# Fitting a minibinder to ferredoxin

A methionine on one of ferredoxin's helices is the landmark of this site: side chains from the second and third helices of our 76-residue minibinder meet around it.

Ferredoxin target: MEQPATTTAMSKEMQDCVEACMSCHALCEETMSSCLQMGGQAQMQIMRALMDCSEMTRLCADMMMRRSPMAAEMCALCARACEMCAEACMAMPDDPQMKRCAEACRRCAATCRAMAGATM

Starting binder: GYSEEEIEEIVEESEEILEEEVEIGRRKKAGPRFRILVQMLRKFIKELKESKDPEEREEIIETIDEVIAMIRAVLR

Predicted structure:
């Protein structure tokens, strides 16, 4: 028997988005050391994108889990941050860590956009 | 542009700030993000010491200012 739906139960779609946000958060944090291989303004732009995305994905996941009425708006902003971060990571397209982070950011952005368009 | 004396002063000031922020981070048990930013600051200070190109020097100085701001934000 599947668990009954309650006001506290997350839909499968929301669960997927939370998991994507948490995975993206972890990968953004893990990817920051890869910026040490670069220099100059490009390095700082990528580092800033990783920090923003890391913080936004963590907060977005938290807000969904606590059923914040602002979660849909946060998902929309988080999707934008993840899209910018994915593009920034592909400035180092041959670095496997950057590629993994970009893939996680793209998945997170897609799930967040779905949540931003859905009634929560 | 910056004179050689001005570059030496900026390097000294940046190293002093680095030492201060490292001590604050030690007392606060700052995490991995802080350590990465400290490594970036050390790298940029070294690059400033080694640079001879005035345009490159200006870019490095701006980058040093940015990473210091990020370190301070992480430590707040």

That methionine is the target's M44. It shares a greasy surface with M32, L36, M47 and M51, bordered by charged E29, R48 and E55 and a loop at G39 and G40. Every structure and binding outcome here is computed, and none rests on experiment.

Substitutions are always in the binder. Each design builds on the running best, initially the starting binder, and only improvements carry forward.

## Design 1

Q: Take I to V at position 36 and K to Y at position 43. I36 rests on target M32 and S33; K43 hydrogen-bonds to the target backbone at L36 and M38. Would the binder lose grip?

A: Yes, its predicted grip loosens greatly, and no reliable bound arrangement emerges. Lost packing or lost hydrogen bonds could be responsible.

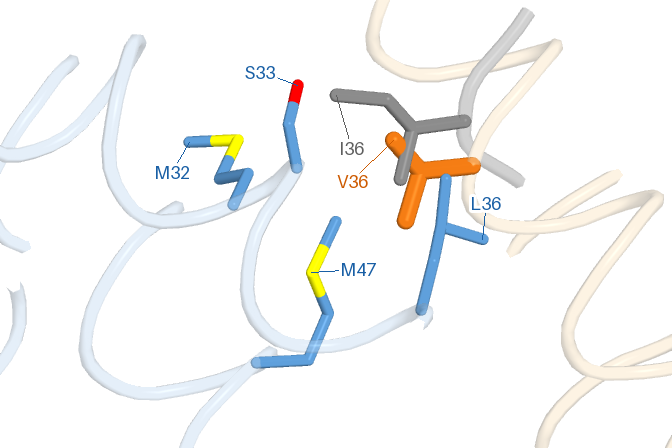
I to V at position 36 near target M32, S33, L36 and M47, with the old side chain gray, the new orange and the target's residues blue. Only one of the repeated predictions is pictured each time, with dashes for its possible hydrogen bonds; the discussion ignores those that don't recur across predictions.

## Design 2

Q: Consider T to A at position 63 and M to F at position 70. T63 hydrogen-bonds to target Q41 and touches M44; M70 lies against target M44 and R48. How does this variant fare?

A: It is predicted to fare better, and becomes the running best. A63 only grazes target M44, while F70 keeps the old partners and adds M51. The ring may cover the methionines more fully, though either substitution could supply the gain.

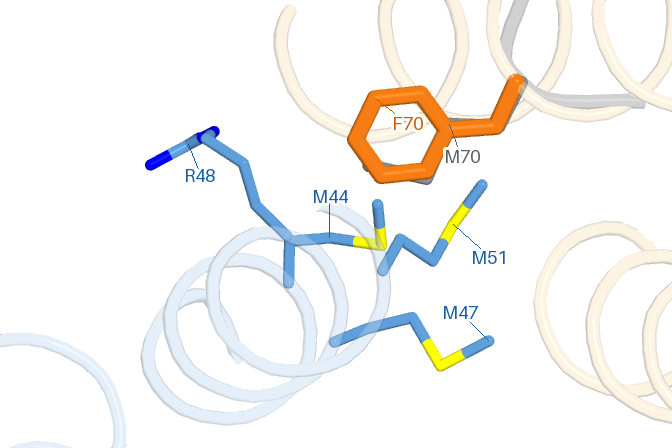
M to F at position 70, with target M44, M47, R48 and M51.

## Design 3

Q: Next come I to V at position 7 and E to Q at position 21, where neither original residue holds steady contact with ferredoxin. Would this beat the running best?

A: Probably not; they are predicted to be even. Both new residues, in the first helix, also stay off the interface, which likely explains the tie.

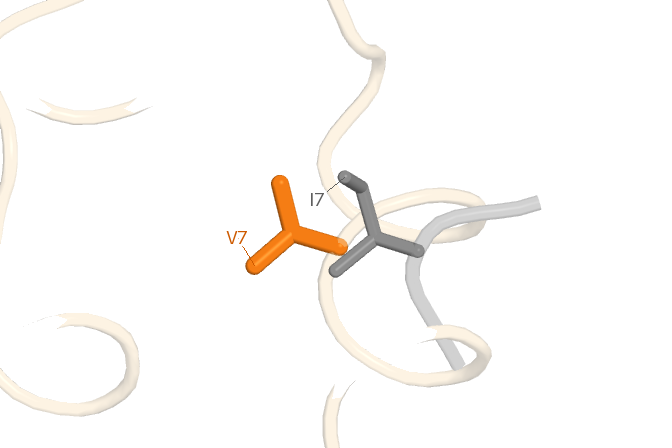
I to V at position 7, with no target residue near enough to draw.

## Design 4

Q: Binder M40 nestles among target C35, L36, Q43 and M47. Frankly, is M to Y at position 40 bad news?

A: Yes, predicted binding suffers. Y40 has the same neighbours, so the contacts alone don't explain it. Perhaps flexible, nonpolar methionine fits where a rigid ring with a polar tip is awkward.

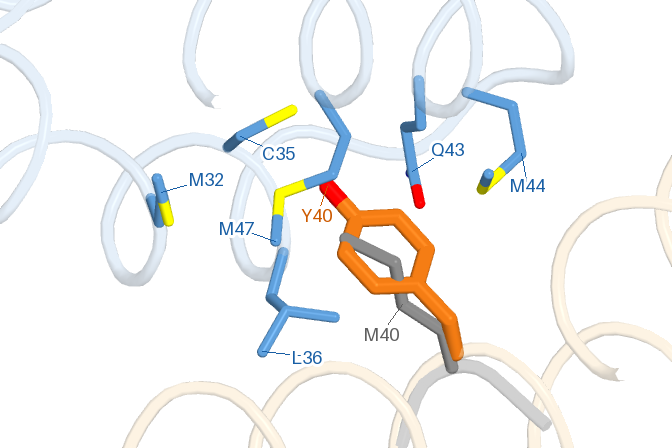
M to Y at position 40, amid target C35, L36, Q43 and M47.

## Design 5

Q: Binder R33 forms salt bridges with target E29 and E55 and leans on M32 and M51; F70 covers target M44, R48 and M51. Is binding better with R to E at position 33 and F to L at position 70?

A: No, it is predicted to be far worse, with no credible complex. A negative charge facing the target's glutamates is a likely cause, although leucine may contribute.

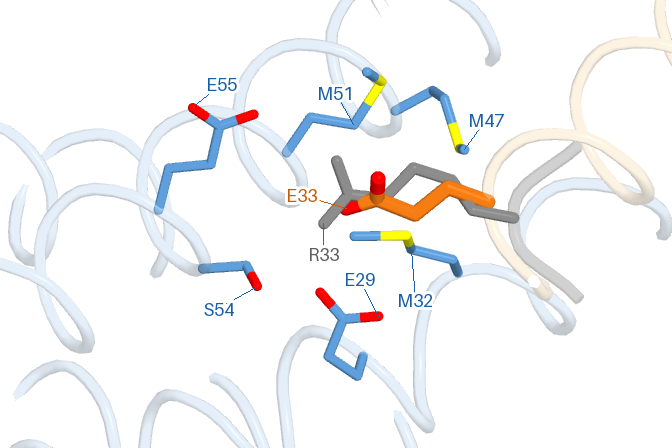
R to E at position 33, near target E29, M32, M51 and E55.

## Design 6

Q: Try A to Y at position 63 and V to A at position 67. A63 skims target M44, and V67 presses against it. Would the grip loosen?

A: No, the modelled grip stays about the same. Y63 reaches target G40, Q41 and M44 and hydrogen-bonds to Q41's backbone. Meanwhile A67 scarcely meets M44, and binder F70 loses target M51. Gains and losses may cancel, and neither substitution is kept from this design.

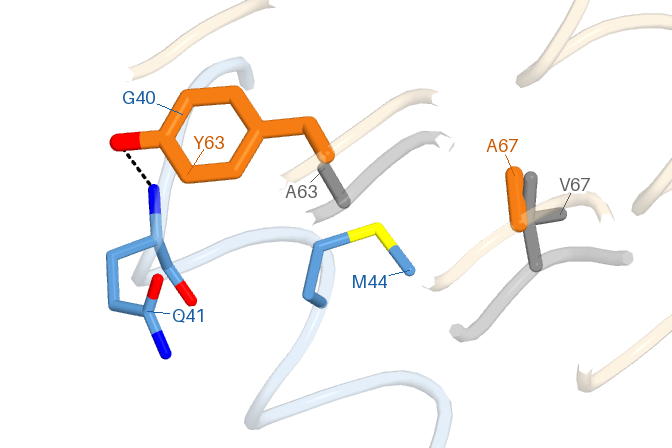
A to Y at position 63 and V to A at position 67, with target G40, Q41 and M44.

## Design 7

Q: Binder F44 sits against target Q43 and M44, and F70 against target M44, R48 and M51. How does F to R at position 44 fare together with F to L at position 70?

A: It fares far worse in prediction, finding no dependable placement. Removing both rings while bringing a charge near the methionines may be too disruptive, but we cannot divide the blame.

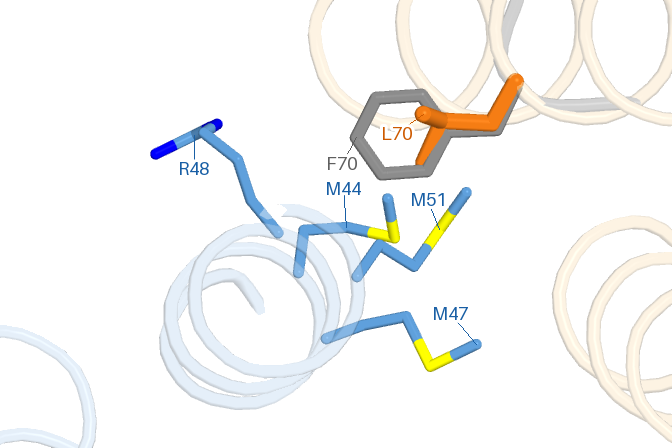
F to L at position 70, overlaid on the earlier design's pose beside target M44, M47, R48 and M51.

## Design 8

Q: Now take R to K at position 33 and F to M at position 70. R33 pairs with target E29 and E55; F70 spans target M44, R48 and M51. If built, would this beat the running best?

A: Probably not; the prediction is a tie. K33 keeps the E29 salt bridge and touches target M32, but gives up E55 and M51. M70 retains the ring's partners. A positive charge at 33 and a long nonpolar side chain at 70 seem to suffice.

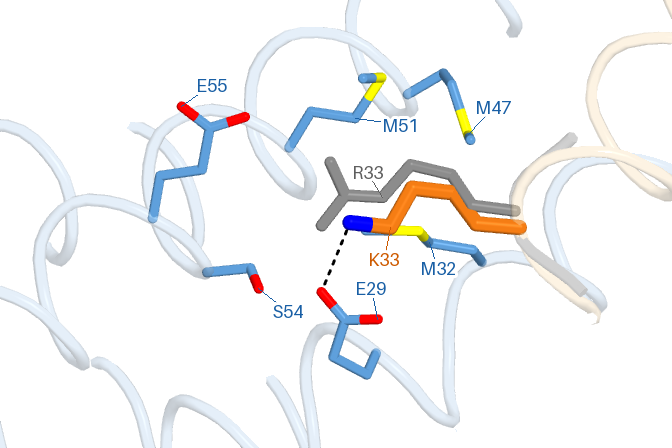
R to K at position 33, near target E29, M32, M51 and E55.

## Design 9

Q: Again R33 bridges to the target's glutamates and F70 lies over target M44, R48 and M51. Is R to Y at position 33, with F to L at position 70, bad news?

A: Yes, predicted binding suffers badly, and the binder's position becomes uncertain. Tyrosine cannot form salt bridges, a plausible cause. Leucine at 70 again accompanies a collapse, though never on its own.

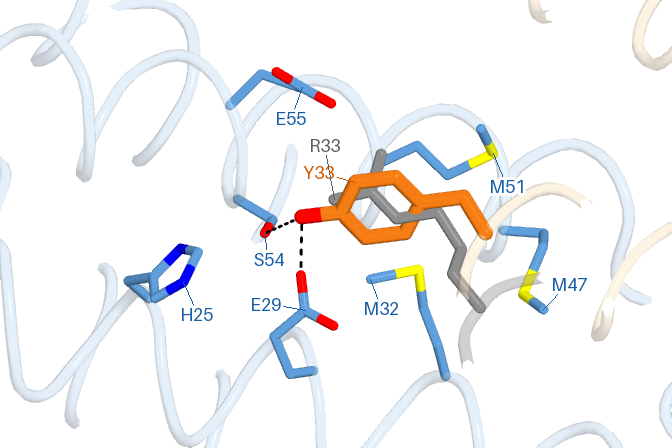
R to Y at position 33, near target H25, E29, M32, M51 and E55.

## Design 10

Q: Pair R to Y at position 33 with V to M at position 74. R33 engages target E29 and E55, while V74 just brushes target M51. Does the binder bind better?

A: No, far worse by prediction, again without a settled complex. With F70 intact this time, suspicion of the lost positive charge grows, although M74 is not cleared.

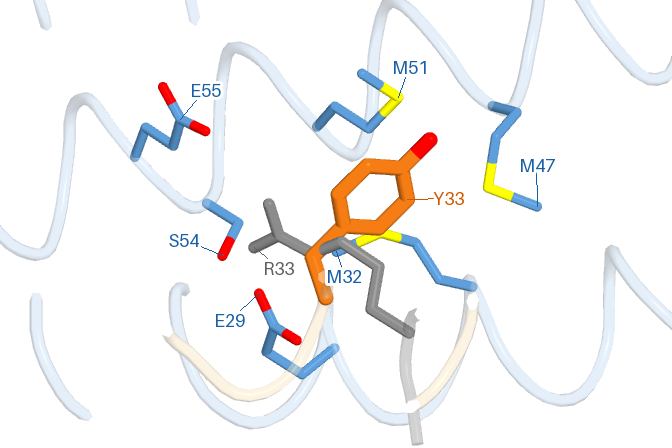
R to Y at position 33, with target E29, M32, M51 and E55.

## Design 11

Q: Binder E59 rests against target Q41. Would E to L at position 59 cost any grip?

A: No, the expected grip is about the same. L59 still touches Q41 and adds a backbone hydrogen bond to it, while binder I36 loses target M47 and K43 loses a hydrogen bond to target Q43. The charge at 59 appears dispensable.

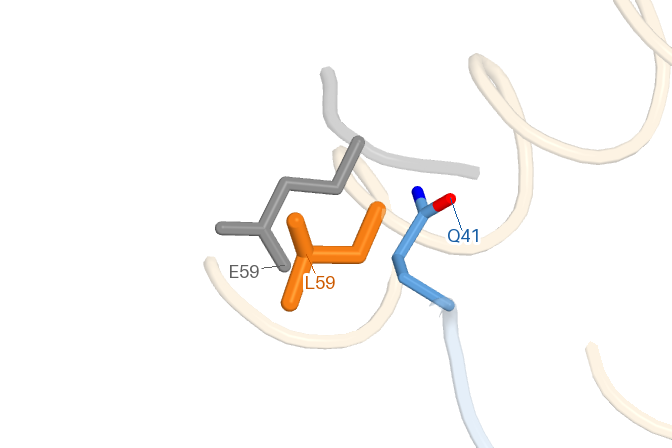
E to L at position 59, beside target Q41.

## Design 12

Q: Take F to V at position 44 and A to L at position 69. Binder F44 contacts target Q43 and M44; A69 has no lasting partner on ferredoxin. How does this fare?

A: Better, as predicted binding goes, and both substitutions enter the running best. V44 lightly touches target G40 and Q43, L69 stays off the target, and binder A63 now meets G40. Less bulk may let the loop settle closer, or helix-friendly leucine may steady the binder.

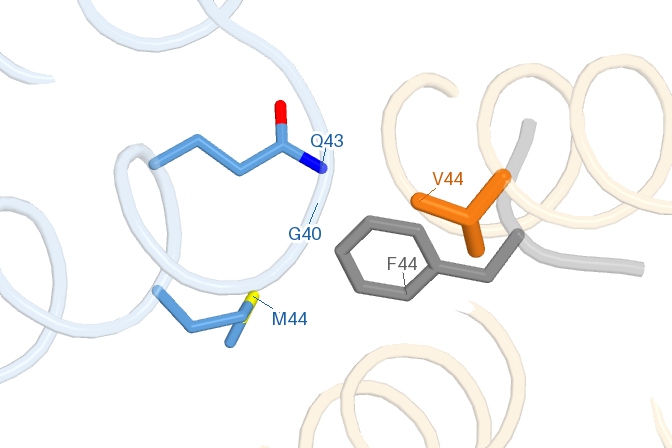
F to V at position 44, with target G40, Q43 and M44.

## Design 13

Q: Binder K43 hydrogen-bonds to the target backbone at L36 and M38, and E47 does so at G40. Would K to D at position 43 with E to R at position 47 beat the running best?

A: Probably not; it is predicted to fall short. D43 only grazes target L36, and R47 grazes G39 and G40. Lysine can donate hydrogen bonds to backbone carbonyls and glutamate can accept them from backbone NH groups, so reversing both roles probably spoils the match.

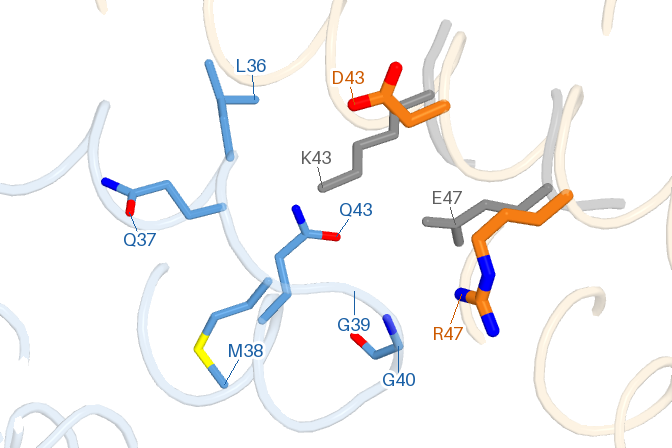
K to D at position 43 and E to R at position 47, along target L36, M38, G39 and G40.

## Design 14

Q: Consider M to Q at position 40 and E to K at position 62. M40 sits among target C35, L36, Q43 and M47; E62 hardly reaches target Q41. Honestly, is this bad news?

A: Yes, computed binding drops steeply, leaving no trustworthy bound structure. Glutamine is near methionine in size but polar, and probably suits this greasy spot poorly. The charge reversal at 62 could also matter.

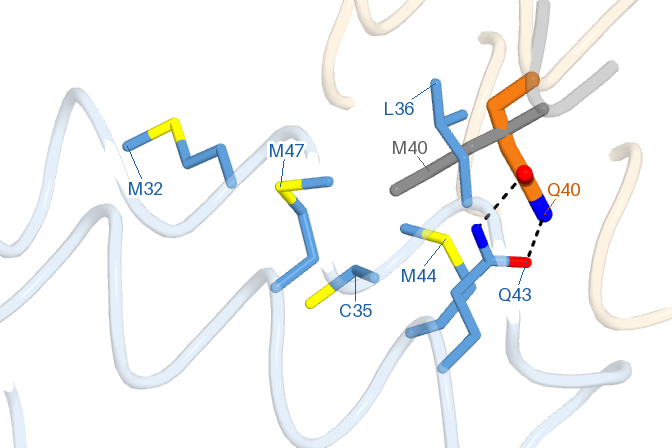
M to Q at position 40, amid target C35, L36, Q43 and M47.

## Design 15

Q: Binder A63 now lies against target G40. Is binding better with A to Y at position 63 alone?

A: No, it is predicted to be worse. Yet Y63 touches target G40, Q41, Q43 and M44, and hydrogen-bonds to Q43 and the G40 backbone. These contacts don't explain the loss; perhaps the ring hinders a close approach.

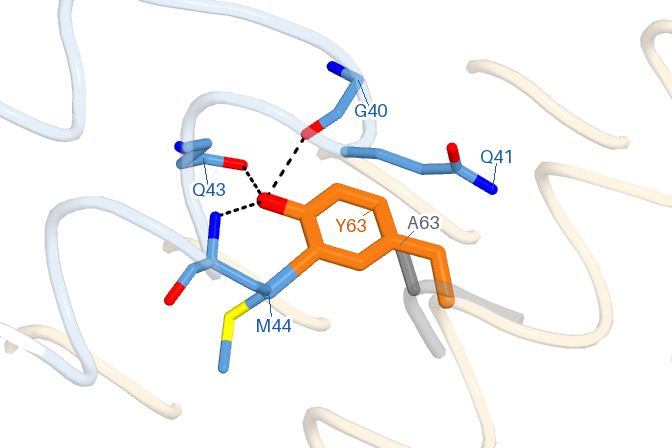
A to Y at position 63, with target G40, Q41, Q43 and M44.

## Design 16

Q: Binder V67 presses on target M44. With V to A at position 67 alone, would the binder lose grip?

A: No, its predicted grip tightens greatly, making this the running best. A67 still touches target M44. Binder M40 gains contact with M44 and a backbone hydrogen bond with target Q43. K43 gains target G39 but loses its bond to M38, and F70 releases target M47 and M51.

The smaller side chain may let the helices seat better around M44. In design 6, tyrosine at 63 possibly masked this benefit, though that binder also differed at 44 and 69.

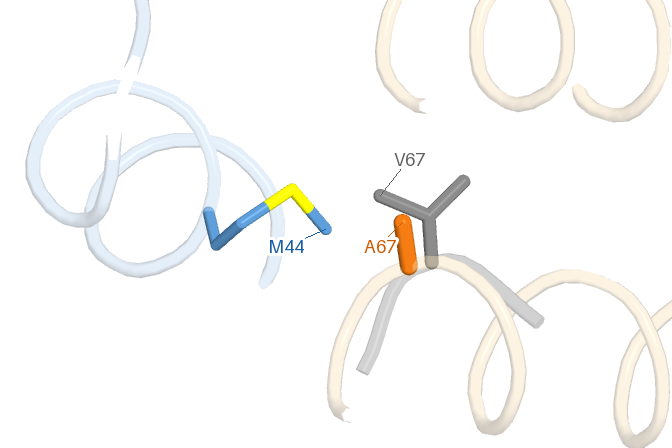
V to A at position 67, beside target M44.

## Design 17

Q: Binder E66 touches target M44 and forms a salt bridge with R48; F70 rests on both. How does E to V at position 66 fare with F to E at position 70?

A: It is expected to fare far worse, and no convincing complex forms. Valine cannot keep the salt bridge, and glutamate puts charge where a ring covered methionine. Either could account for the drop.

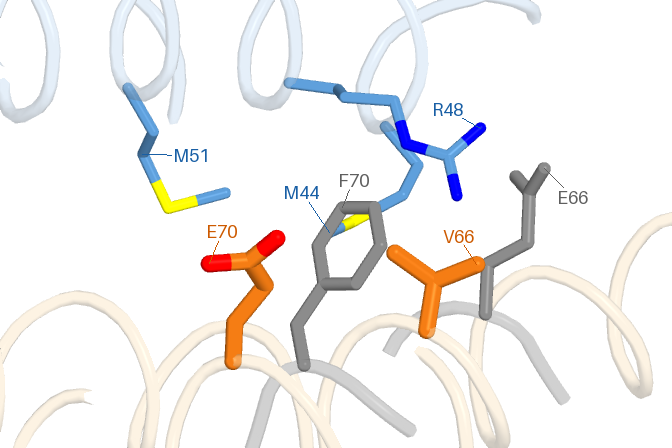
E to V at position 66 and F to E at position 70, near target M44, R48 and M51.

## Design 18

Q: Binder L37 leans on target M47. Assuming we built L to F at position 37, would it beat the running best?

A: Probably not; it falls far short in prediction. F37 reaches target M47 and M51, and binder F70 regains M47. However, R33 loses target M51, M40 loses target C35, and K43 loses its hydrogen bond to target L36. The ring seems to wedge its neighbours out of place.

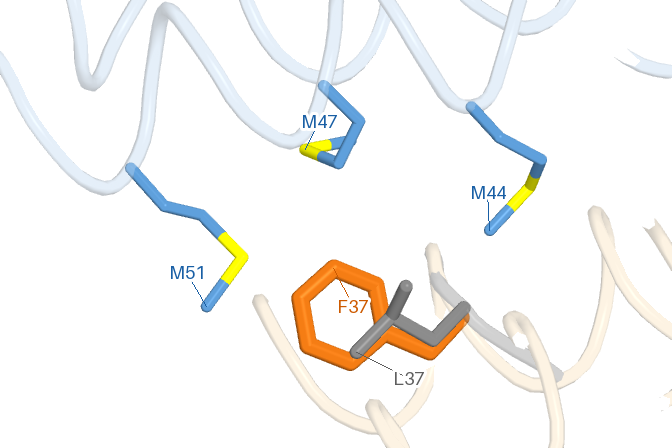
L to F at position 37, with target M44, M47 and M51.

## Design 19

Q: Take E to S at position 47 and A to I at position 67. E47 touches target G39 and hydrogen-bonds to the G40 backbone; A67 meets target M44. Plainly put, is this bad news?

A: Yes, predicted binding suffers heavily. S47 has no stable target contact. I67 still touches M44, but binder M40 and K43 lose what they gained in design 16. This fits a preference for little bulk at 67, although the lost loop contact may share the blame.

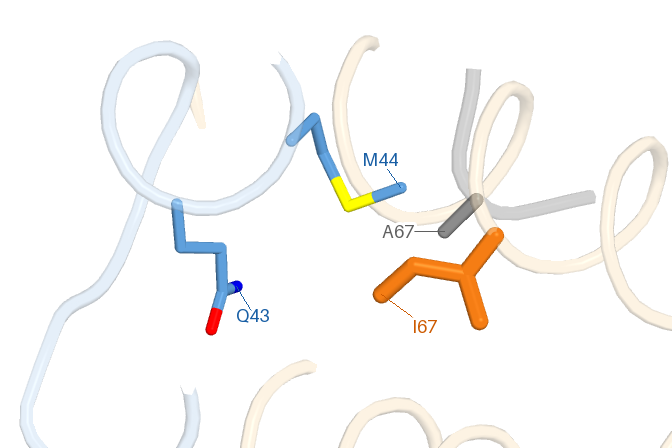
A to I at position 67, with target Q43 and M44.

## What this target wants

The overall best is design 16, with a confidently modelled interface and far better predicted binding than the start. It carries F to V at position 44, T to A at position 63, V to A at position 67, A to L at position 69 and M to F at position 70.

Final binder: GYSEEEIEEIVEESEEILEEEVEIGRRKKAGPRFRILVQMLRKVIKELKESKDPEEREEIIEAIDEAILFIRAVLR

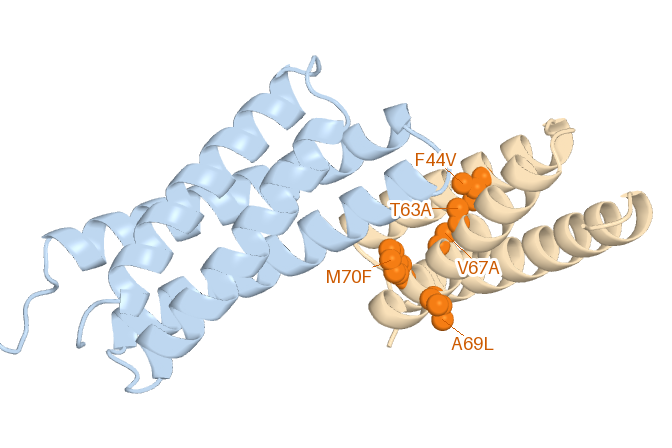
The whole final complex, with ferredoxin pale blue, the binder pale orange and side chains that differ from the start as orange spheres.

The predictions favor a nonpolar centre of moderate bulk. Binder M40 lies among target C35, L36, Q43, M44 and M47, flanked by the binder's I36 and L37, while F70 covers target M44 and R48. Near target M44 and the glycine loop, they favor small side chains: alanine at 67 most clearly, alanine over tyrosine at 63, and possibly valine at 44.

Around that centre, they favor complementary polar groups: arginine or lysine at 33 facing the target's glutamates, E66 facing target R48, and K43 and E47 bonding to the target backbone around the loop. These preferences come from paired substitutions, so they are less certain.

The predictions advise against rings at 37, 40 and 63, and more tentatively against polar residues at 40 or 70 and removing or reversing those border charges. Added contacts are a poor guide here, since a larger side chain can touch more of ferredoxin while predicted binding falls.